Minibinder design against a Colletotrichum 3-hydroxyacyl-CoA dehydrogenase type-2

Target sequence, possibly a single domain of the enzyme: MKIEGRTFIVTGGASGIGRGCVNMVILNGGNAAVIDTNSDLGASAATELGTSMKFLHCDINITQSVTNAIKAAVDWAKEAGKPIGGIITAAGIGHSCVARKLNLLDAERVPCSYEHIETVLNVNLRGTLDPIRQLLPHLASVSPEGRDGERVL

Starting binder, 65 residues: DSFSFIIVFDDDDDGKIRIKIVTVDDDDDDDGLSPEEKAKRRERQALDAFQELIDDDDDRRRRRR

The two are predicted to dock like this:
Amino acid sequence: MKIEGRTFIVTGGASGIGRGCVNMVILNGGNAAVIDTNSDLGASAATELGTSMKFLHCDINITQSVTNAIKAAVDWAKEAGKPIGGIITAAGIGHSCVARKLNLLDAERVPCSYEHIETVLNVNLRGTLDPIRQLLPHLASVSPEGRDGERVL
Amino acid sequence: DSFSFIIVFDDDDDGKIRIKIVTVDDDDDDDGLSPEEKAKRRERQALDAFQELIDDDDDRRRRRR
Repeated sequence: MKIEGRTFIVTGGASGIGRGCVNMVILNGGNAAVIDTNSDLGASAATELGTSMKFLHCDINITQSVTNAIKAAVDWAKEAGKPIGGIITAAGIGHSCVARKLNLLDAERVPCSYEHIETVLNVNLRGTLDPIRQLLPHLASVSPEGRDGERVL
Repeated sequence: DSFSFIIVFDDDDDGKIRIKIVTVDDDDDDDGLSPEEKAKRRERQALDAFQELIDDDDDRRRRRR
């Protein structure tokens, strides 16, 4: 996985595992476009890491917010002269562990509603897949126009 | 328990898009650890796995046929 001279998009990159990935991208000569909802942590990380990082506030649950953040990251990669190398989806990881921590087994008193279950599943799966699918047309090995109406991965 | 994150990247050797799932298993052998200590261990393990993907590119420079 080549990092030097490239830009990597990191969802959930303001804290935890995602922030660790950001640090390693920068240590290896890359730029990190950090997509996160926590503006305080994101701004703090940007101050610490300097011009090798750009913070992009994003609500991963809102597709238009993801679209805007991906476009801003791609534009920044062009401005910096460091092409998009890939994406790391650290937001919403551990999906089976997250579902388990919803207190689904605490149904003795107040059962978790099905709408709540659906919300958590959508956040974790959608929050992982949506940034990936929106980035794919911008990767150098994928045609921006693709095959209209054919197949997607 | 385990957790994972997905890395999608452009492989510069053959120009193909690669999808890697980094999975970290949380072994219960050390049940004396606090939840915070276990979380830090998982983070360390996840970053070690990410470092291996970086080092795999360096190893390609040494391949010989």

The site combined a target strand edge (G85 to T89), a neighboring helix (I17 to N28) and the target's N-terminus. The binder's first strand paired with that edge through backbone hydrogen bonds from I6, V8 and D10, while the binder's helix lay across the target helix and reached target M1. Nothing was measured in the lab: structures were modelled, and each effect was judged from the predicted interface. The starting design served as the first lead.

Trial 1. The replacements were E43Q, F50H and L53I, all in the binder's helix. E43 had touched target G16 and I17, F50 had sat among target M1, C21, M24, V25 and I88, and L53 had met target M1. The variant was less likely to bind, by the model, and was dropped. It had no reliable pose. A polar histidine may have suited the greasy surroundings of position 50 poorly, though that replacement was not tested alone.

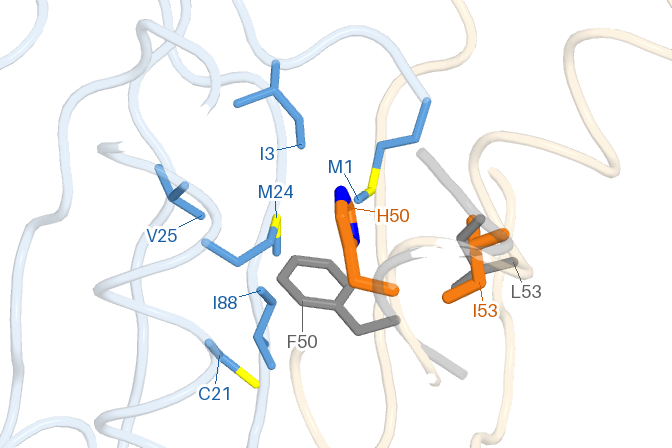
F50H and L53I near target M1, C21, M24, V25 and I88, with old side chains in gray, new ones in orange and target residues in blue. These views use one predicted model apiece and draw its polar contacts as dashes; only those that persist from model to model count as bonds in the text.

Trial 2. S2F, D57L and R61Y were applied to the starting design. Of the old residues, only D57 had a steady contact, with target M1. Computed binding went up sharply, and this became the current lead. L57 rested on target M1, Y61 grazed it and F2 made no lasting contact. Binder R42 also gained target G16 and I17, and binder E43 reached target R19. Leucine is a more natural partner for methionine than a charged aspartate, which may explain part of the gain.

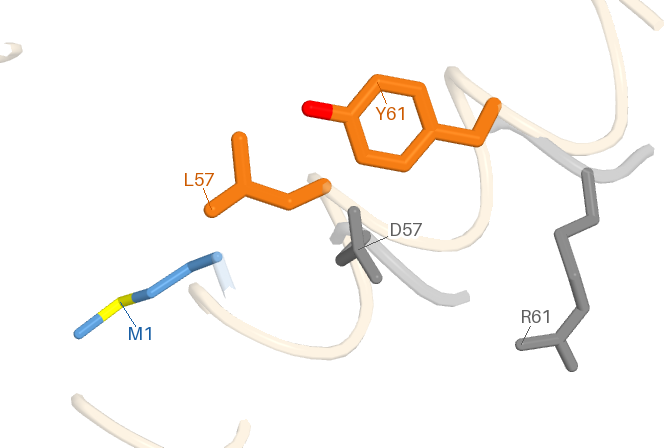
D57L and R61Y beside target M1, with the old binder laid onto the new pose.

Trial 3. F5I and F9Y changed the binder's first strand, and D58E its helix. F5 had lain against target I17, C21 and I88, F9 had touched target M1, and D58 had no steady partner. The variant came out far behind in the prediction, so the current lead stayed. Y9 kept target M1 and E58 brushed target M1 and I3, but I5 held only target I17. The pose shifted, and binder E43 lost its hydrogen bond to target N23. Isoleucine probably lacked the reach to fill the space between the target's helix and strand.

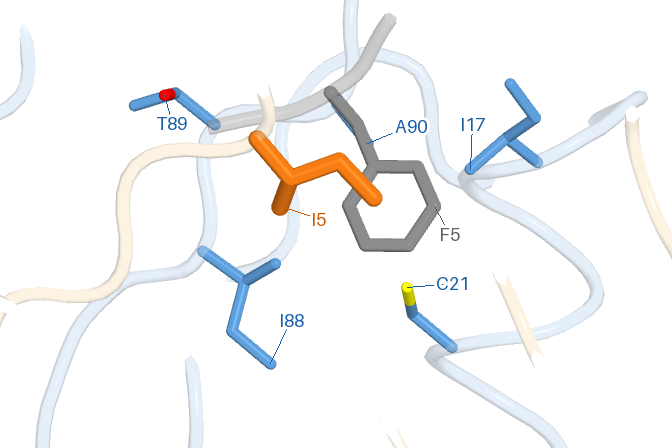
F5I among target I17, C21, I88, T89 and A90.

Trial 4. This trial combined F5L, D10W and F50L. Both binder phenylalanines had touched target C21 and I88, with F50 also covering target M1, I3, M24 and V25. D10 had formed a backbone hydrogen bond with target G85. Predicted affinity was much lower, and the variant was set aside. In a shifted pose, neither leucine reached target I88, and L50 retained only target C21 and M24. W10 kept the backbone bond and added target L139. Shrinking both rings likely left the center of the interface underfilled.

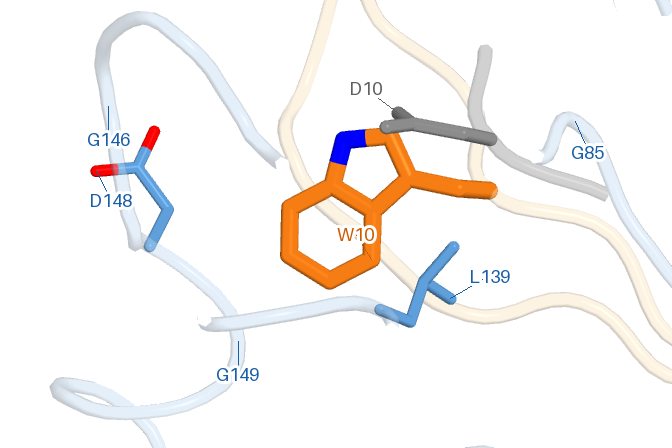
D10W with target G85, L139, G146, D148 and G149.

Trial 5. D1S, F5I and D10W were made together. Binder D1 had only skimmed target R100, F5 had contacted target I17, C21 and I88, and D10 had paired with target G85. The result was expected to be a much weaker binder and was not kept. S1 had no steady contact, and W10 touched target P144 while still pairing with G85. As in trial 3, the pose moved and I5 lost target C21 and I88, which pointed to position 5 as the likely cause.

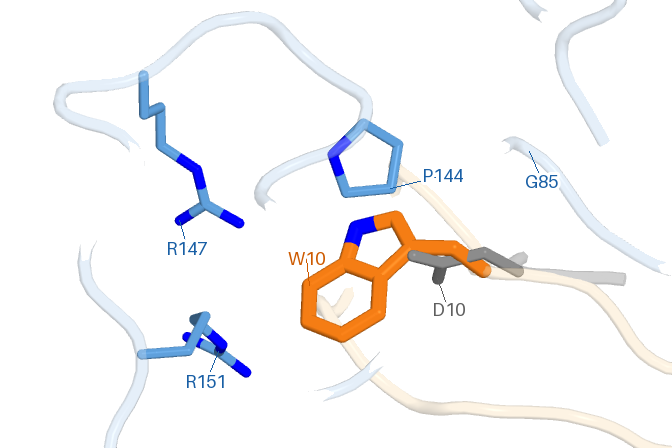
D10W with target G85, P144, R147 and R151.

Trial 6. The replacements were D1T, D12E and L47Q. Binder D1 had brushed target R100, D12 in the loop had formed a salt bridge with target R6, and L47 had rested on target G20 and M24. The design came out ahead in the prediction and became the current lead. T1 and E12 preserved the old contacts. Q47 still covered target G20 and M24 and added a hydrogen bond to target N23. Glutamine plausibly suited this border between greasy and polar surface, packing with its stem and bonding with its amide.

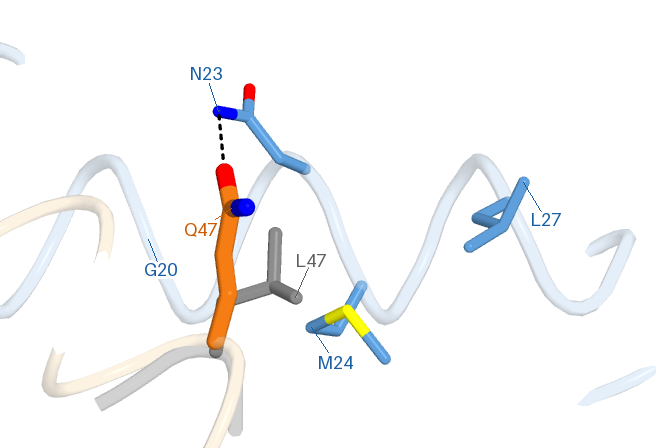
L47Q against target G20, N23, M24 and L27.

Trial 7. Next came I6M, R42K and Q47D. Binder I6 had paired with the backbone of target T89, R42 had touched target G16 and I17, and Q47 had spanned target G20, N23 and M24. Computed binding fell steeply, leaving the current lead in place. M6 kept the pairing and added target T128, and K42 matched the arginine's contacts. D47, however, touched only target M24. Aspartate was probably too short to bond with target N23, and it also tends to destabilize a helix.

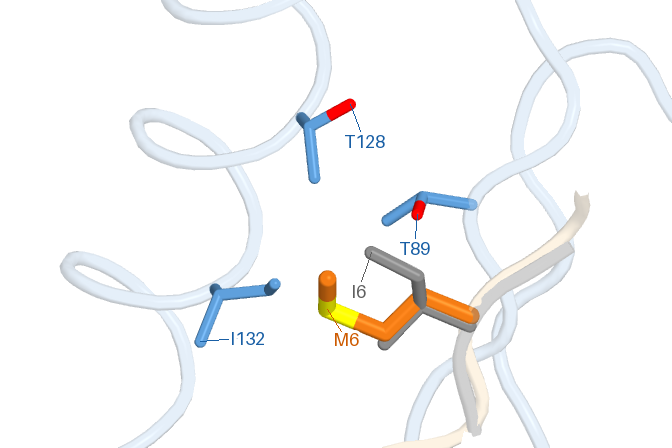
I6M near target T89, T128 and I132.

Trial 8. I7A, I17R and E43V touched both binder strands and the helix. I7 had leaned on target I88, and binder I17 on target L139, S141, V142 and L153. E43 had touched target G16 and R19 and hydrogen-bonded to target N23. By the model, this variant was far less likely to bind, and it was discarded. No dependable pose emerged. Lost bulk at 7, a charge in a largely nonpolar patch at 17 and the removal of a polar group at 43 could each have contributed.

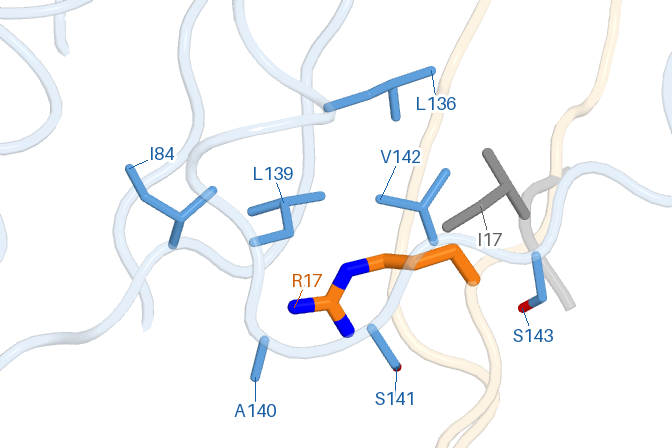
Binder I17R near target L136, L139, A140, S141 and V142.

Trial 9. This variant carried V8Y, A39G and F50N. Binder V8 had paired with target I87 and nestled against target I87 and I132. A39 had grazed target G16, and F50 had filled the hydrophobic patch around target C21, M24 and V25. Predicted affinity dropped a long way, and the current lead was retained. The model could not place the binder with confidence. Tyrosine may have crowded the valine's space, while asparagine offered little nonpolar surface in place of the ring.

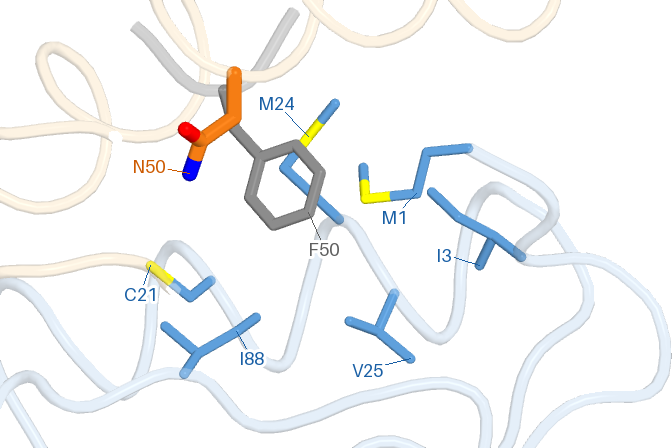
F50N among target M1, I3, C21, M24, V25 and I88, with the variant laid onto the earlier design's pose.

Trial 10. T1S, F9Y and D10W all fell in the binder's first strand. T1 had skimmed target R100 and F9 had touched target M1. In the current lead, D10 had hydrogen-bonded to target A140 and S141 as well as pairing with target G85. The new design was expected to be a stronger binder and took over as the current lead. S1 made no steady contact, Y9 stayed on target M1 and W10 kept only the G85 bond. Binder I7 regained target M1, but the contacts did not really explain the gain. Since F9Y and D10W had also appeared in trials 3 to 5, those losses more likely came from the accompanying replacements, notably at position 5.

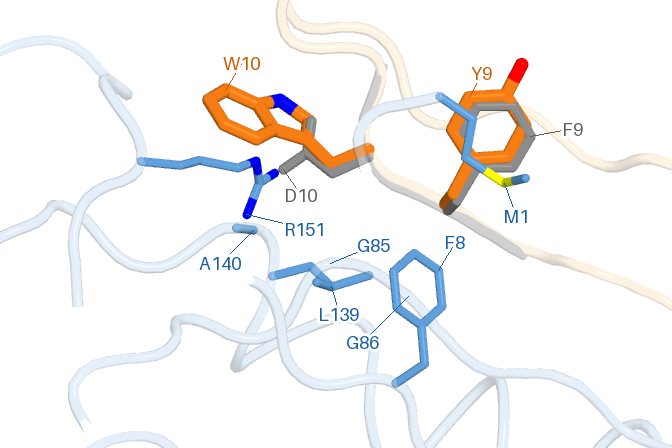
D10W and F9Y with target M1, F8, G85, G86, L139 and A140.

Trial 11. The replacements were I7V, A39R and R42E. Binder I7 had touched target M1 and I88, while A39 and R42 had both met target G16, the alanine only lightly. Computed binding was essentially unchanged, and the current lead stayed. V7 held target I88 but not M1, and binder F5 lost target I88. R39 brushed target S15 and G16, and E42 lay on target G16 and I17. That a charge reversal was tolerated suggested position 42 did not depend on charge, although R39 may have compensated.

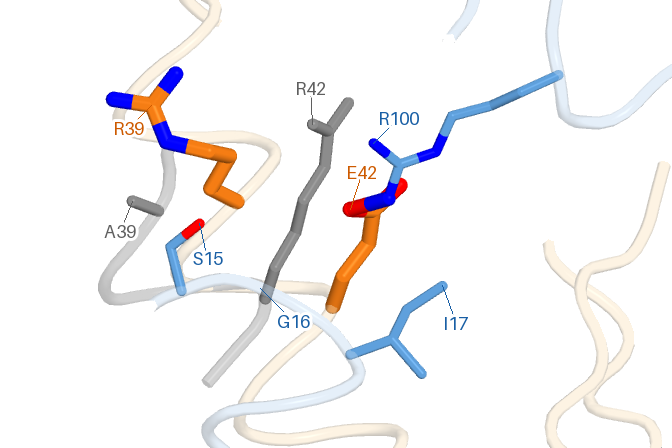
R42E and A39R near target S15, G16, I17 and R100.

Trial 12. F5W, E12D and Q47W were tested together. Binder F5 had fitted among target I17, C21, I88 and A90, E12 had formed the salt bridge with target R6, and Q47 had bonded to target N23. The variant finished well behind in the prediction and was dropped. Its pose was uncertain. Earlier leads had carried aspartate at 12, so the tryptophans were the likelier cause: one may have overfilled the space at 5, and the other removed the amide at 47.

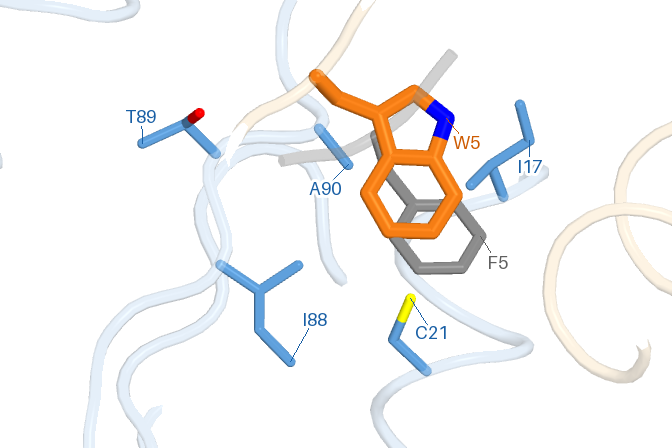
F5W among target I17, C21, I88, T89 and A90.

Trial 13. F3L, F5I and I6S altered the binder's first strand. F3 had touched target I17, F5 had reached target I17, C21, I88 and A90, and I6 had paired with target T89. Predicted affinity was lower, and the current lead stood. L3 kept its contact and S6 its backbone bond, but I5 lost target I88 and A90. This again suggested that position 5 needed the ring's reach, though serine may also have weakened the strand.

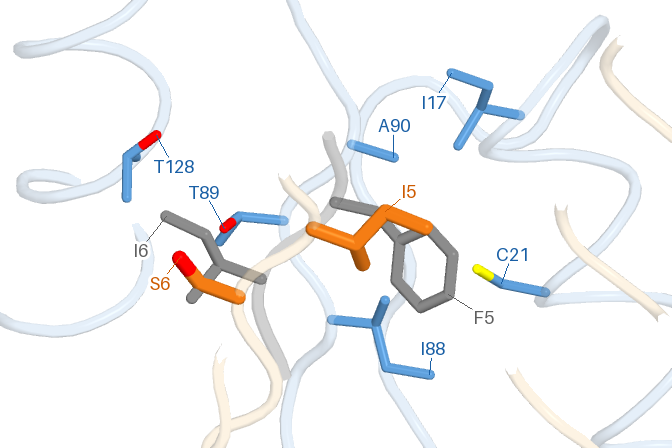
F5I and I6S with target I17, C21, I88, T89, A90 and T128.

Trial 14. The binder received I7Y, V8Q and E43F. I7 had contacted target M1 and I88, and V8 target I87 and I132. E43 had lain along target G16, R19 and G20 and bonded to target N23. The model made binding much less likely, so none of these was carried forward. There was no trustworthy pose to inspect. Losing two branched, strand-favoring hydrophobic residues may have undermined the pairing, and phenylalanine could not replace the glutamate's hydrogen bond.

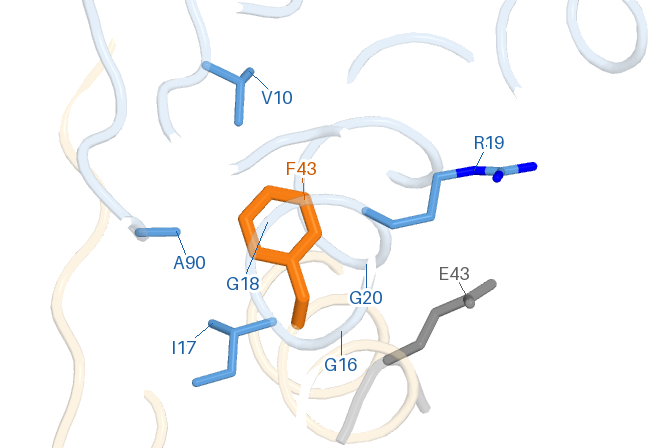
E43F near target G16, I17, R19 and G20, with the variant laid onto the earlier design's pose.

Trial 15. This trial brought F2Y, E43F and A46L. Binder F2 had no steady partner, E43 had bonded to target N23, and A46 had sat against target I17 and G20. Computed binding went down, and the current lead was kept. Y2 still made no lasting contact. The pose shifted, taking F43 to target M24 and L27 and L46 to target G20 and M24, and binder Q47 lost its bond to target N23. The larger side chains probably kept the binder's helix from lying close over the target's glycines.

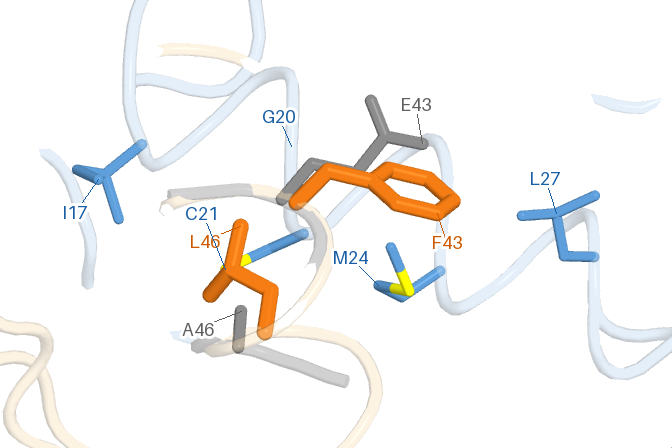
E43F and A46L with target I17, G20, C21, M24 and L27, the old binder laid onto the new pose.

Trial 16. The replacements were F5K, V8F and E43G. Binder F5 and V8 had met hydrophobic residues on opposite faces of the target strand, I88 and I87 respectively, and E43 had bonded to target N23. A far weaker binder was expected, and the variant was not adopted. The prediction gave no settled pose. Likely causes were a charge in the nonpolar space at 5, excess bulk at 8 and a helix-loosening glycine at 43.

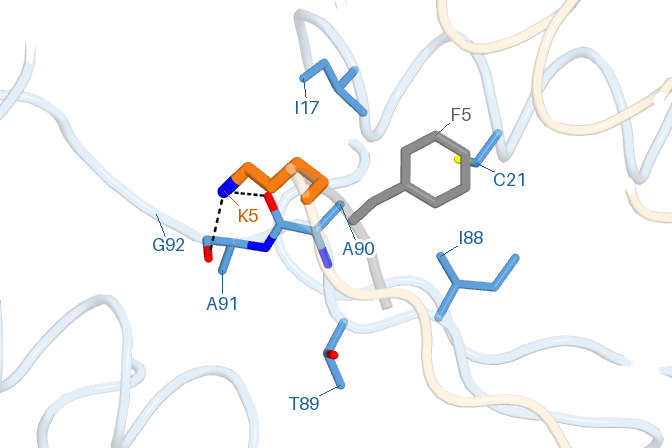
F5K among target I17, C21, I88, T89 and A90.

The best design overall came from trial 10 and accumulated the replacements of trials 2, 6 and 10. Relative to the start, it carried D1S, S2F, F9Y, D10W, D12E, L47Q, D57L and R61Y. It came out far ahead in the prediction, with a confidently modelled interface.

Final binder: SFFSFIIVYWDEDDGKIRIKIVTVDDDDDDDGLSPEEKAKRRERQAQDAFQELIDDLDDRYRRRR

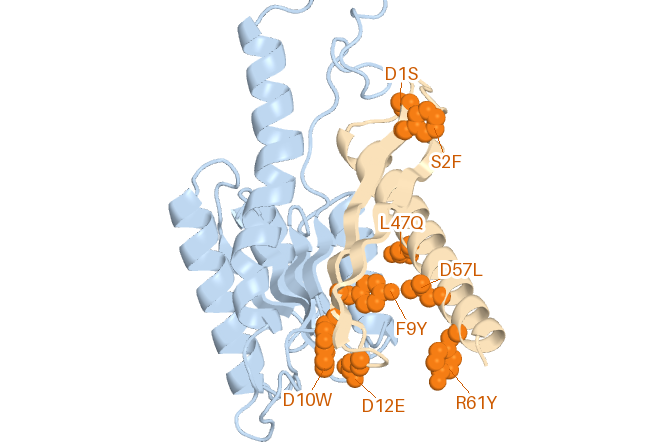
The whole final complex, with the target in pale blue, the binder in pale orange and side chains that differ from the start as orange spheres.

The predictions favor a binder that pairs with target G85, I87 and T89 through the backbone of positions 10, 8 and 6, with compact, branched hydrophobic residues at 7 and 8. They favor phenylalanine at binder positions 5 and 50, covering target I17, C21, M24, V25 and I88 between them. Along the target helix, they favor a small residue at 46, with glutamate at 43 and glutamine at 47 hydrogen-bonding to target N23. Leucine at 57 against target M1 and an acidic residue at 12 facing target R6 complete the pattern, while binder positions 1, 39 and 42 appear more permissive.

Because replacements always came in groups, what to avoid is also an inference. The predictions went against every variant that changed a phenylalanine at 5 or 50, put a larger or polar residue at 8, or gave up either side-chain hydrogen bond to target N23.